Nanobody variants against a Ruminococcus phage tail protein

The chemical problem at this site was how to cover a surface where lysines and arginines lie among nonpolar side chains and exposed strand backbone. Covering nonpolar groups is generally favorable, but polar groups that lose their water need new partners. The target was a TP901-1 family phage major tail protein from Ruminococcus, possibly one domain of it, and the binder was a nanobody. Every structure and change in binding described here was predicted, and none was measured.

Target sequence: MGKLVKRSQRRAYYGVPAAESGTTTYTRMTKFTSLSKSKNPKTYSRQYVDEDAAIEDVVGYAESISYAFDEEVGNTVHADIANIADEEQLGEDAVREIIVVFLDQEGETSGSKRAVKRSYAVIPNGEGDKVEAYTRAGDFKCRGPQVFGEVTSTDDWKTVTFTADT

Starting nanobody: AVQLQASGGGFVQPGGSLRLSCAASGFLVEYYEMGWFRQAPGKEREFVSWINGPVGSTYYEDSVKGRFTISRDNSKNTVYLQMNSLRAEDTATYYCAADSRIDSDDDDYDYWGQGTQVTVSS

Modelled complex:
């Protein structure tokens, strides 16, 4: 009986920009063949006392998420990532937010769940090597701090609304 | 390469305590969900506890809740399982594991360490 819950229940949501300007819709990331953290060294600034500018330092690994998917028609998350790649979007135009929701952790608001939001640069670095399905791959590179909060949903957890902690 | 090395097992009398350690290399434990599992002879491997990466939340299988405590030391890149009030039913090989995905489903963790034996007997 006590073996039913073996793992945290995590879901990832991707901020798809509205076609009209305005709101971002945080839509569940589905049909990814890879969606895993990777280990890229983060440079650090340290007390090489007399040096500010060469201030890359290593405090640990910078968060990076390796992604891969076979592009699915009608999947708005896949489409946005593919568009970033195909239009060669750069800089802020290639930055997106990802929210990780912990479904086994209740928030303070009834029905809410704990969540962490973070901005990432979308860095495509591979395209289809399969004839029947167009494979997309790349990395999400950390571009900002973790924002803790909670989420709610009114559409059976297809999309979420994020509220940051105060 | 990712490696997980579990240690700290041994023989202990009922009611005793042990602390297991899981040293990791090739990744930082604070970024991964880390779990402890156990397998007694002739039985399926069963979940014991996990600690969630960046959030630091913990969870316990019911039979160990209140007796076992999972923790981590990020400076040593190590996860611990403090086992108190040990019972004969806790006798098993204990494994640590890591899950690299940011989402989850019912699939197993994708990195596993070698086990360490815990034997609780008079």
């Amino acid at each position: 009986m006590g073996k039913l819950v073996k793992r945290s229940q995590r879901r990832a949501y991707y901020g798809v920009p509205a076609a009209e300007s305005g709101t971002t819709t945080y839509t569940r990331m589905t049909k990814f063949t890879s969606l895993s953290k990777s280990k890229n060294p983060k440079t650090y600034s340290r007390q090489y006392v007399d040096e500010d500018a060469a201030i890359e330092d290593v405090v640990g690994y910078a968060e990076s998420i390796s992604y891969a998917f076979d592009e699915e028609v009608g999947n708005t998350v896949h489409a946005d990532i593919a568009n970033i790649a195909d239009e060669e979007q750069l800089g802020e135009d290639a930055v997106r937010e990802i929210i990780v929701v912990f479904l086994d952790q209740e928030g303070e608001t009834s029905g809410s769940k704990r969540a962490v939001k973070r901005s990432y640069a979308v860095i495509p670095n591979g395209e289809g090597d399969k004839v029947e399905a167009y494979t997309r791959a790349g990395d999400f590179k950390c571009r900002g701090p973790q924002v803790f909060g909670e989420v709610t949903s009114t559409d059976d957890w297809k999309t979420v609304t994020f509220t940051a902690d105060t | 390469a990712v490696q997980l090395q579990a240690s700290g097992g041994g023989f202990v009398q009922p009611g005793g305590s042990l602390r297991l350690s899981c040293a990791a290399s090739g990744f930082l434990v604070e970024y991964y969900e880390m779990g402890w599992f156990r397998q007694a002879p002739g039985k399926e491997r069963e979940f014991v506890s996990w600690i969630n990466g960046p959030v630091g939340s913990t969870y316990y299988e019911d039979s160990v809740k209140g007796r076992f405590t999972i923790s981590r030391d990020n400076s040593k890149n190590t996860v611990y399982l403090q086992m108190n009030s040990l019972r004969a039913e806790d006798t098993a090989t204990y494994y640590c594991a890591a899950d690299s995905r940011i989402d989850s489903d019912d699939d197993d963790y994708d990195y596993w360490g070698q086990g360490t034996q815990v034997t609780v007997s008079s």

Numbering runs sequentially along each chain, without an antibody scheme. In the starting model, CDR3 residues Ser100, Ile102 and Ser104 paired their backbones with target Lys37, Leu35 and Arg10, respectively. Binder Glu33 and Asp99 formed salt bridges to target Arg10, while CDR2 rested against target Phe102. Each mutant was compared with the parent sequence, meaning the best design up to that point.

1. Phe27Asp/Asn52Met/Ile102Asp ranked far lower than the starting sequence. Binder Ile102 had nestled among target Ala12, Leu35, Lys37, Ile65 and Val100, binder Asn52 had touched target Phe102, and binder Phe27 had lacked a steady partner. The mutant could not be placed reliably. Burying a carboxylate in that largely nonpolar pocket was a plausible cost, although no edit was isolated.

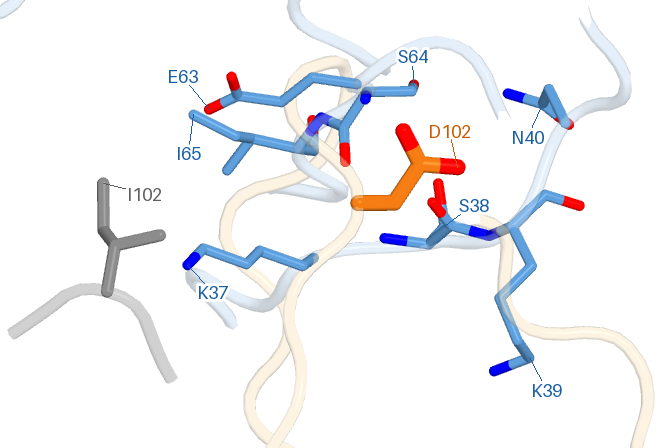
Ile102Asp is laid onto the parent's pose, with the old side chain gray, the new one orange and target residues, including Lys37 and Ile65, blue. Throughout, dashed lines are the polar contacts of just the one model drawn; a bond that most other predictions lack is treated as absent in the text.

2. Tyr32Val/Asp99Arg/Arg101His was predicted to bind more weakly. In the parent, Tyr32 lay against target Lys37, Arg101 against target Leu35, and Asp99 paired with target Arg7 and Arg10. No dependable model emerged, but an arginine facing those arginines would presumably have exchanged attraction for repulsion.

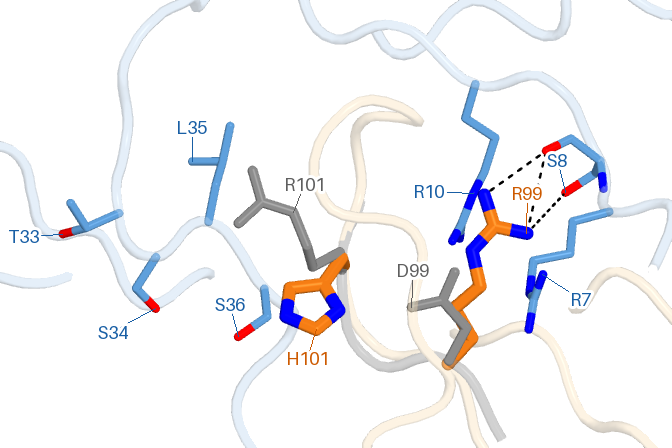
Arg101His and Asp99Arg are shown with target Arg7, Arg10 and Leu35.

3. Tyr32Glu/Tyr59Ile left the ranking essentially unchanged and was not kept. In CDR1, Glu32 traded the tyrosine's hydrogen bond and packing at target Lys37 for a salt bridge to target Lys39, while binder Ile59 only grazed target Asp104. The nanobody shifted and its Asp99 lost target Arg7, so gains and losses may have cancelled.

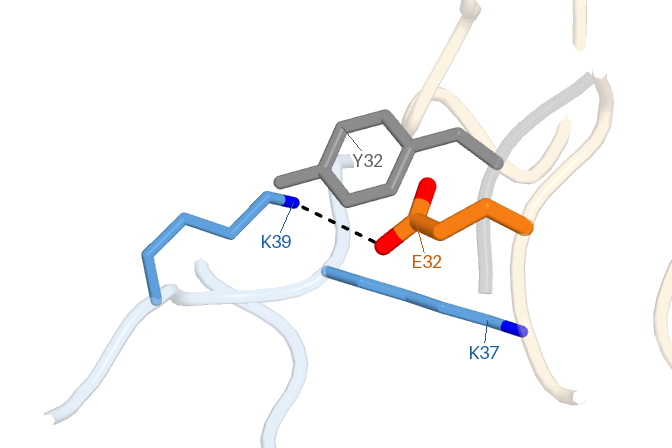
Tyr32Glu is shown with target Lys37 and Lys39.

4. With Tyr31Leu/Tyr109His, predicted binding weakened. Binder Tyr31 had hydrogen-bonded through its backbone to target Lys37, and binder Tyr109 had leaned on target Arg7. Leucine retains the same backbone groups, and the mutant's placement was too uncertain to show which edit mattered.

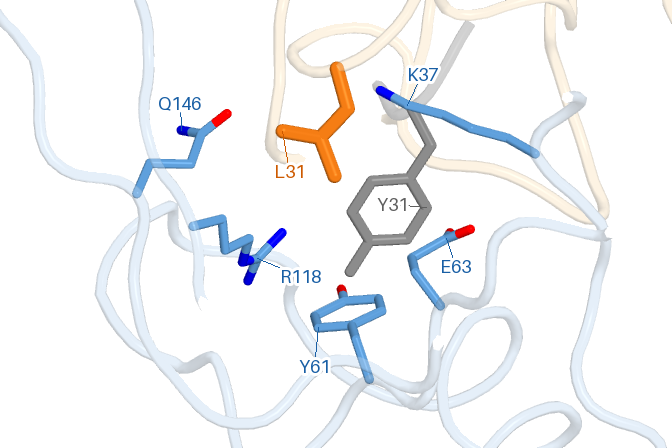
Tyr31Leu appears with target Lys37, Tyr61, Glu63 and Gln146.

5. Leu28Tyr/Val55Leu was predicted to bind more tightly and became the parent sequence. In CDR2, Val55 had reached only target Phe102, whereas leucine also covered target Gln105 and Phe148. In CDR1, residue 28 moved from target Tyr61 to Lys42. Leucine's extra carbon plausibly filled out the aromatic patch, though the tyrosine could also have contributed.

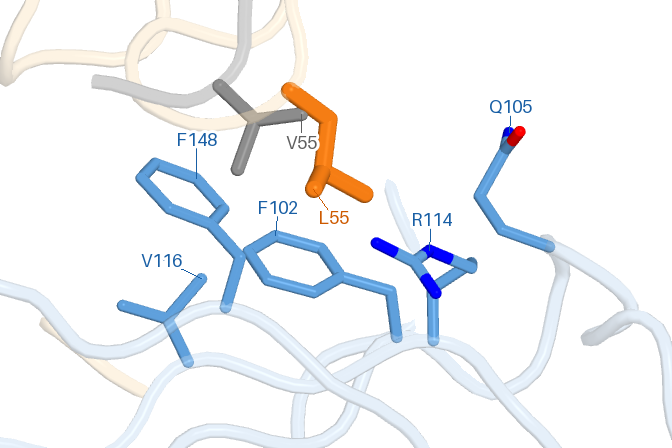
Val55Leu is shown with target Phe102, Gln105 and Phe148.

6. Trp50Tyr/Ile102Leu/Tyr109Phe ranked about level with the new parent, which was retained. Binder Tyr50 gained a hydrogen bond to target Asp104, and binder Leu102 kept the pocket contacts. Binder Phe109, however, lost the tyrosine's hold on target Lys6 and Arg7. In the shifted pose, these changes seemed to offset one another.

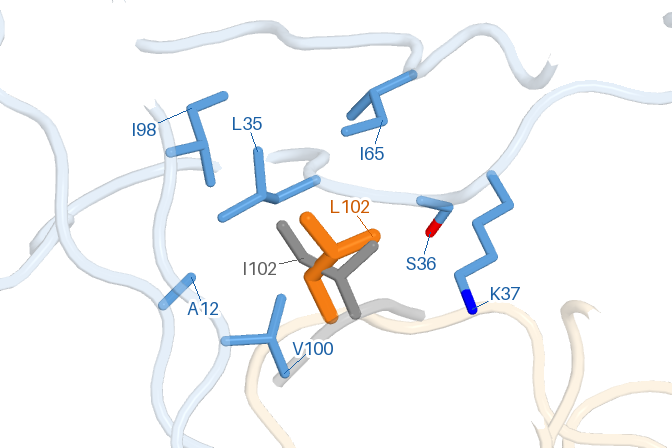
Ile102Leu appears with target Ala12, Leu35, Ile65 and Val100.

7. Arg101Ala ranked lower. This CDR3 arginine had lain along target Leu35 and hydrogen-bonded to the backbone of target Phe32; alanine kept only the backbone bond to target Arg10. Neighboring binder Ile102 also lost its backbone bonds and its contact with target Val100, suggesting that the long side chain helped seat the loop.

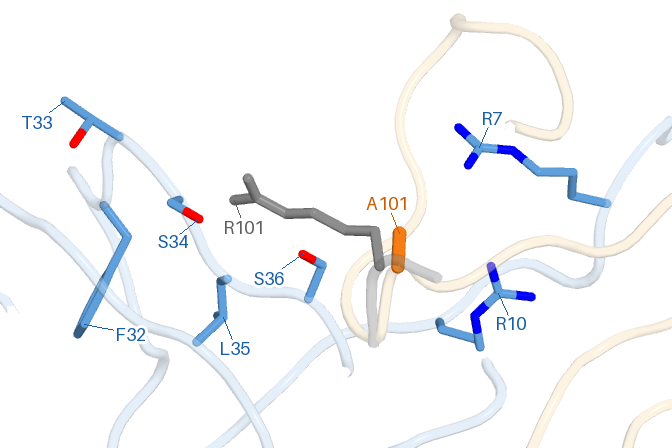
Arg101Ala is shown with target Arg10, Phe32 and Leu35.

8. Weaker binding was predicted for Leu55Val/Asp107Thr. Valine withdrew from target Gln105 and Phe148, and binder Pro54 came away from target Phe102. Binder residue 107 only brushed target Arg7 in either form. The contacts therefore pointed toward the shortened CDR2 side chain, although losing a negative charge might also have mattered.

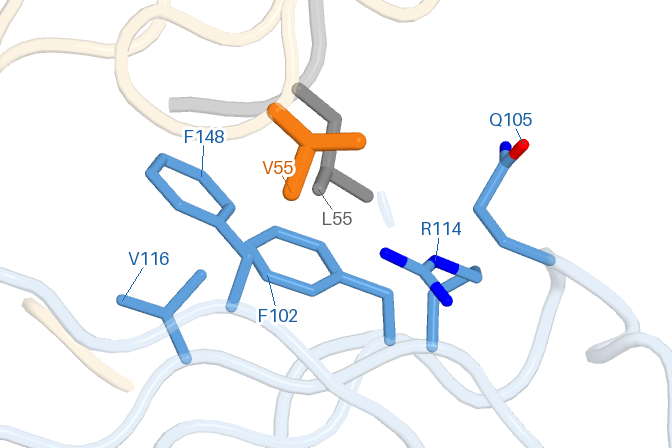
Leu55Val appears with target Phe102, Gln105 and Phe148.

9. Asn52Tyr made no appreciable difference to the ranking and was not carried forward. The CDR2 tyrosine stayed on target Phe102, reached target Arg10 and hydrogen-bonded to target Lys37. Meanwhile binder Pro54 and Leu55 both lost target Phe102, so the larger ring apparently gained contacts at its neighbors' expense.

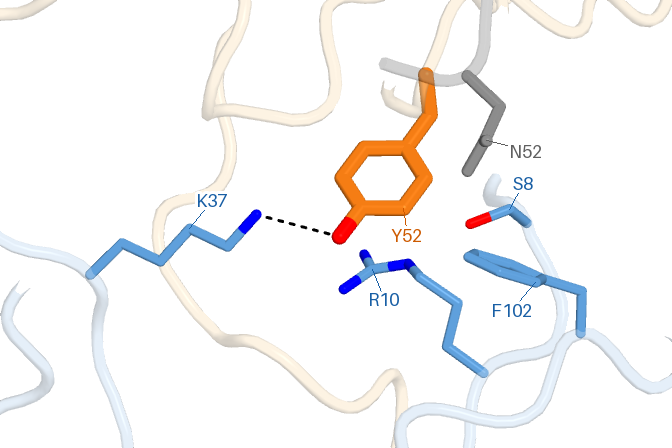
Asn52Tyr is shown with target Arg10, Lys37 and Phe102.

10. Trp50Tyr/Arg101Ser was predicted to bind more weakly. Binder Tyr50 preserved the tryptophan's contacts and added a hydrogen bond to target Asp104, but binder Ser101 gave up target Phe32 and Leu35. The resemblance to Arg101Ala made loss of the arginine the likelier cause.

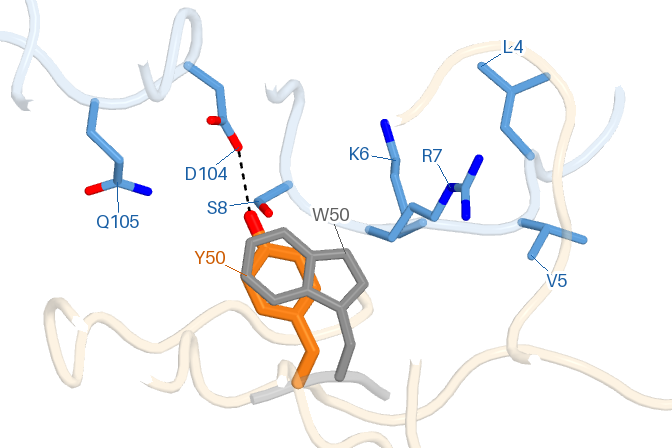
Trp50Tyr appears with target Lys6, Arg7, Ser8 and Asp104.

11. Glu33Ile ranked higher and became the parent sequence. The CDR1 glutamate had hydrogen-bonded to target Ser8 and formed a salt bridge with target Arg10; isoleucine simply fitted against both. A partly buried carboxylate pays heavily for shedding water, and its polar bonds may not have repaid that cost. Isoleucine could cover the same spot without the penalty.

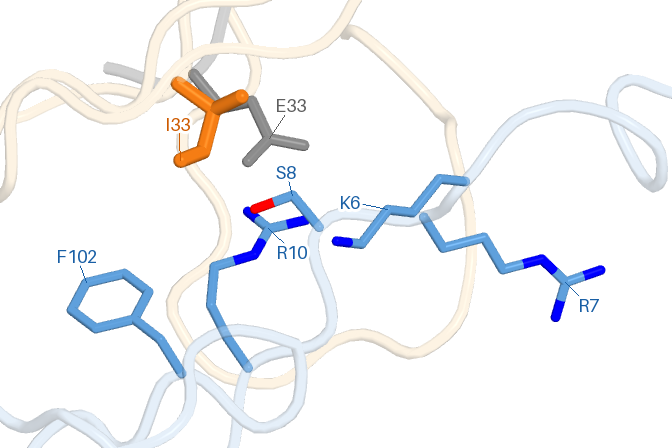
Glu33Ile is shown with target Arg7, Ser8 and Arg10.

12. Tyr31Val/Tyr59Arg/Asp99Lys ranked far lower. Binder Tyr31 had contacted target Glu63 and Gln146, binder Tyr59 had covered target Val5 and Lys6, and binder Asp99 had paired with target Arg10. The mutant had no trustworthy placement. Added positive charge near basic residues was a reasonable suspect, consistent with the earlier mutant containing Asp99Arg.

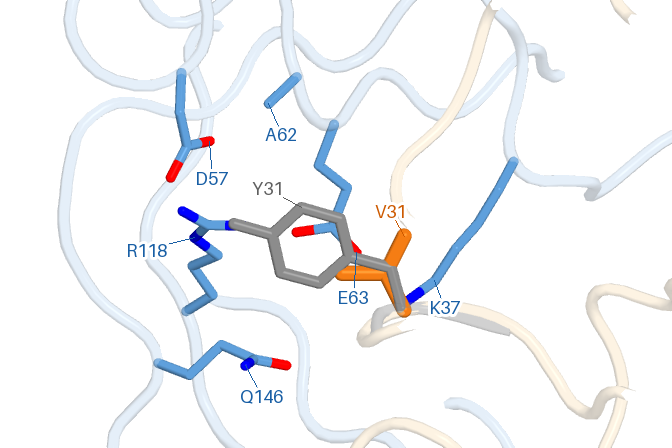
Tyr31Val is laid onto the parent's pose, with target Lys37, Glu63 and Gln146.

13. Leu55Asp alone was predicted to bind far more weakly. The leucine had sat among target Phe102, Gln105, Arg114 and Phe148, and the mutant could not be positioned with confidence. Despite the nearby arginine, this patch seemed to reward nonpolar coverage, which a short, strongly hydrated carboxylate could not supply.

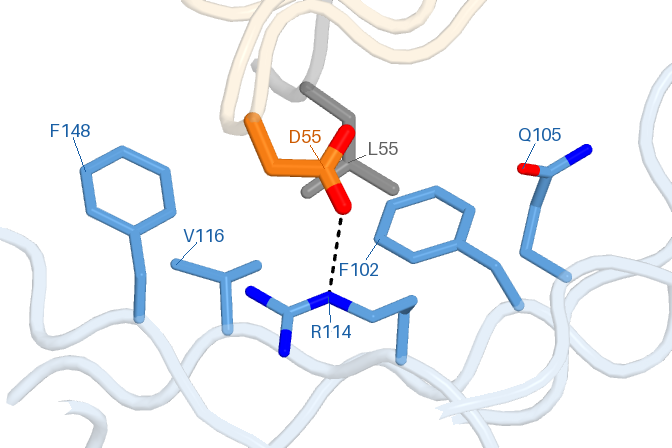
Leu55Asp appears with target Phe102, Arg114 and Phe148.

14. Leu55Met/Asp103Tyr fell far below the parent sequence in rank. In CDR3, Asp103 had touched target Arg11, bonded to the backbone of target Ala12 and formed a salt bridge with target Arg28. Tyrosine removed that charge, while methionine put a more flexible chain in leucine's place. Either could have hurt, and no reliable structure distinguished them.

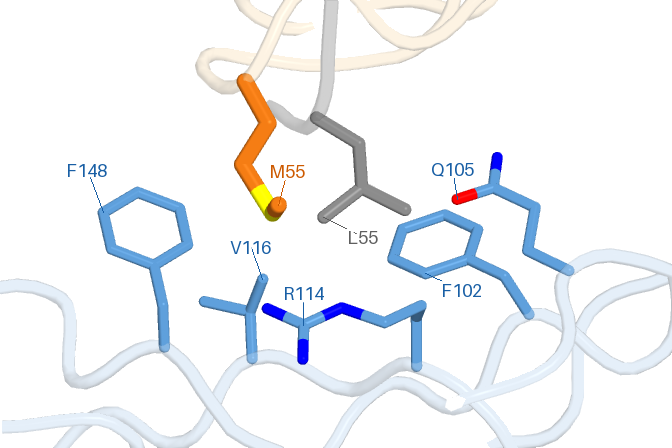
Leu55Met is shown with target Phe102, Gln105, Arg114 and Phe148.

15. For Ile102Leu, predicted binding was about the same, and the parent stayed. Leucine preserved the backbone pairing with target Leu35 and the pocket contacts, adding target Ser36. The pocket thus appeared indifferent to where a nonpolar side chain of this size branched.

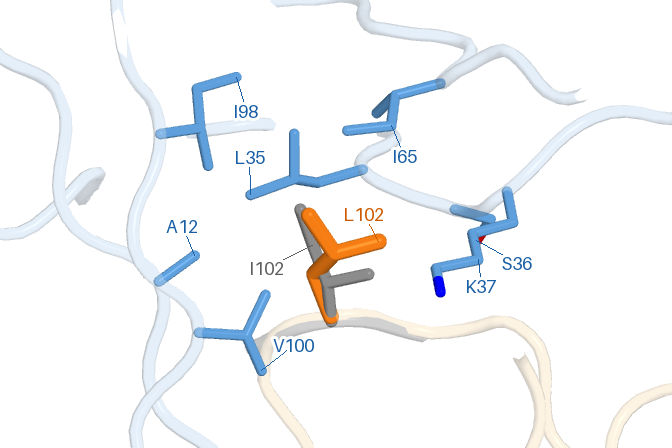
Ile102Leu appears with target Leu35, Ser36, Ile65 and Val100.

16. Phe27Gln/Tyr31Ala/Ile102Val was predicted to bind more tightly, and all three edits entered the parent sequence. In CDR1, Gln27 and Ala31 only skimmed the target, where the rings had rested on its Lys39, Glu63 and Gln146. Binder Val102 stayed in the pocket but no longer reached target Ala12. A close approach of like charges, binder Arg101 and target Arg10, disappeared and may have been a relief; otherwise the contacts did not explain the gain.

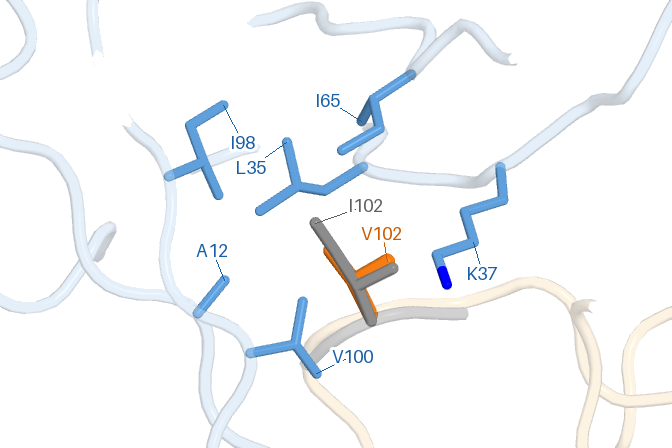
Ile102Val is shown with target Ala12, Leu35, Ile65 and Val100.

17. Gly26Ile/Trp50Arg ranked lower. Binder residue 26 remained marginal, while Arg50 in CDR2 kept target Ser8, bonded to the backbone of target Lys6 and formed a salt bridge with target Asp104. Elsewhere, binder Tyr32 lost its hydrogen bond to target Lys37, and binder Val102 lost target Val100. The new polar bonds perhaps failed to make up for poorer seating.

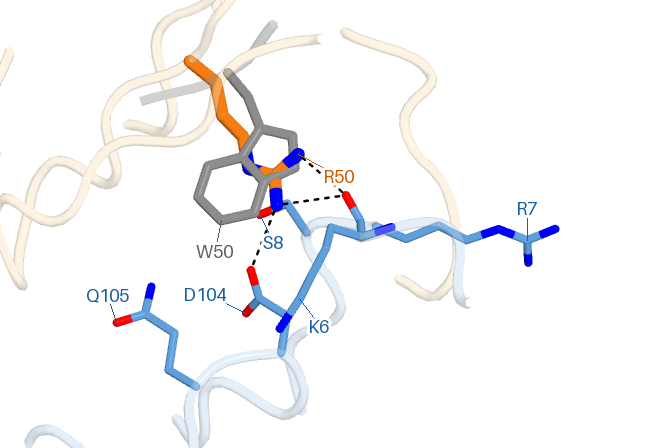
Trp50Arg appears with target Lys6, Ser8 and Asp104.

18. Much weaker binding was predicted for Tyr28His/Ser100Asn. Binder His28 paired with the backbone of target Lys39, which the tyrosine had scarcely reached, and met target Tyr61. Binder Asn100 added a side-chain bond to the backbone of target Lys37, while binder Tyr32 lost its hold there. Asparagine may have displaced Tyr32, but the contacts did not account for so large a drop.

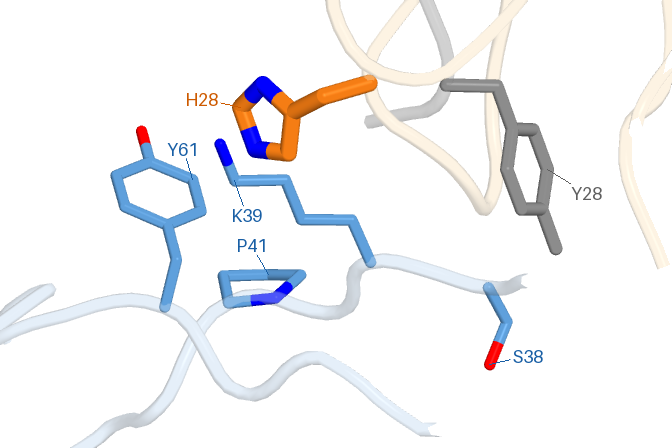
Tyr28His is shown with target Lys39, Pro41 and Tyr61.

The best design overall was mutant 16, which ranked far higher than the start and had a confidently modelled interface. It carried Phe27Gln/Leu28Tyr/Tyr31Ala/Glu33Ile/Val55Leu/Ile102Val.

Final nanobody: AVQLQASGGGFVQPGGSLRLSCAASGQYVEAYIMGWFRQAPGKEREFVSWINGPLGSTYYEDSVKGRFTISRDNSKNTVYLQMNSLRAEDTATYYCAADSRVDSDDDDYDYWGQGTQVTVSS

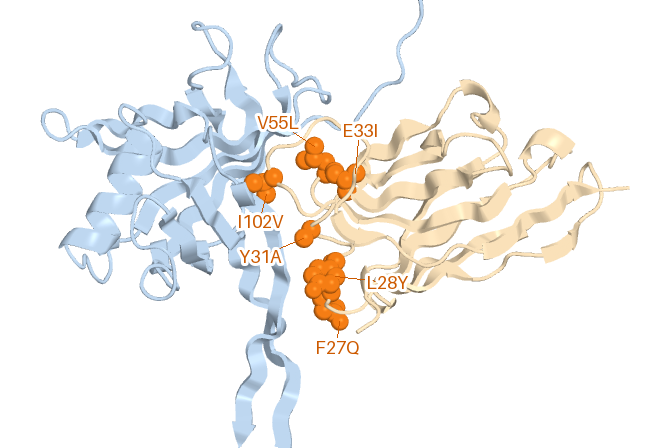
The final complex is shown with the target pale blue, the binder pale orange and side chains that differ from the start as orange spheres.

The predictions favored a binder whose CDR3 backbone paired with target Arg10, Leu35 and Lys37, with an aliphatic residue at binder position 102 entering the adjoining pocket. Valine, isoleucine and leucine all fitted. Binder Arg101 was preferred to a short side chain, and the best design kept Asp99 and Asp103 opposite target Arg10 and Arg28, although neither acid was tested alone.

Outside CDR3, the predictions favored leucine at binder position 55, over target Phe102 and Phe148, and isoleucine rather than glutamate at binder position 33. The best design retained Tyr32 against target Lys37 but needed no rings at its own positions 27 and 31. The clearest thing to avoid was a carboxylate at binder position 55. Combined edits also argued against one at 102, against positive charge at 99, and against extra polar bonds that came at the cost of existing packing.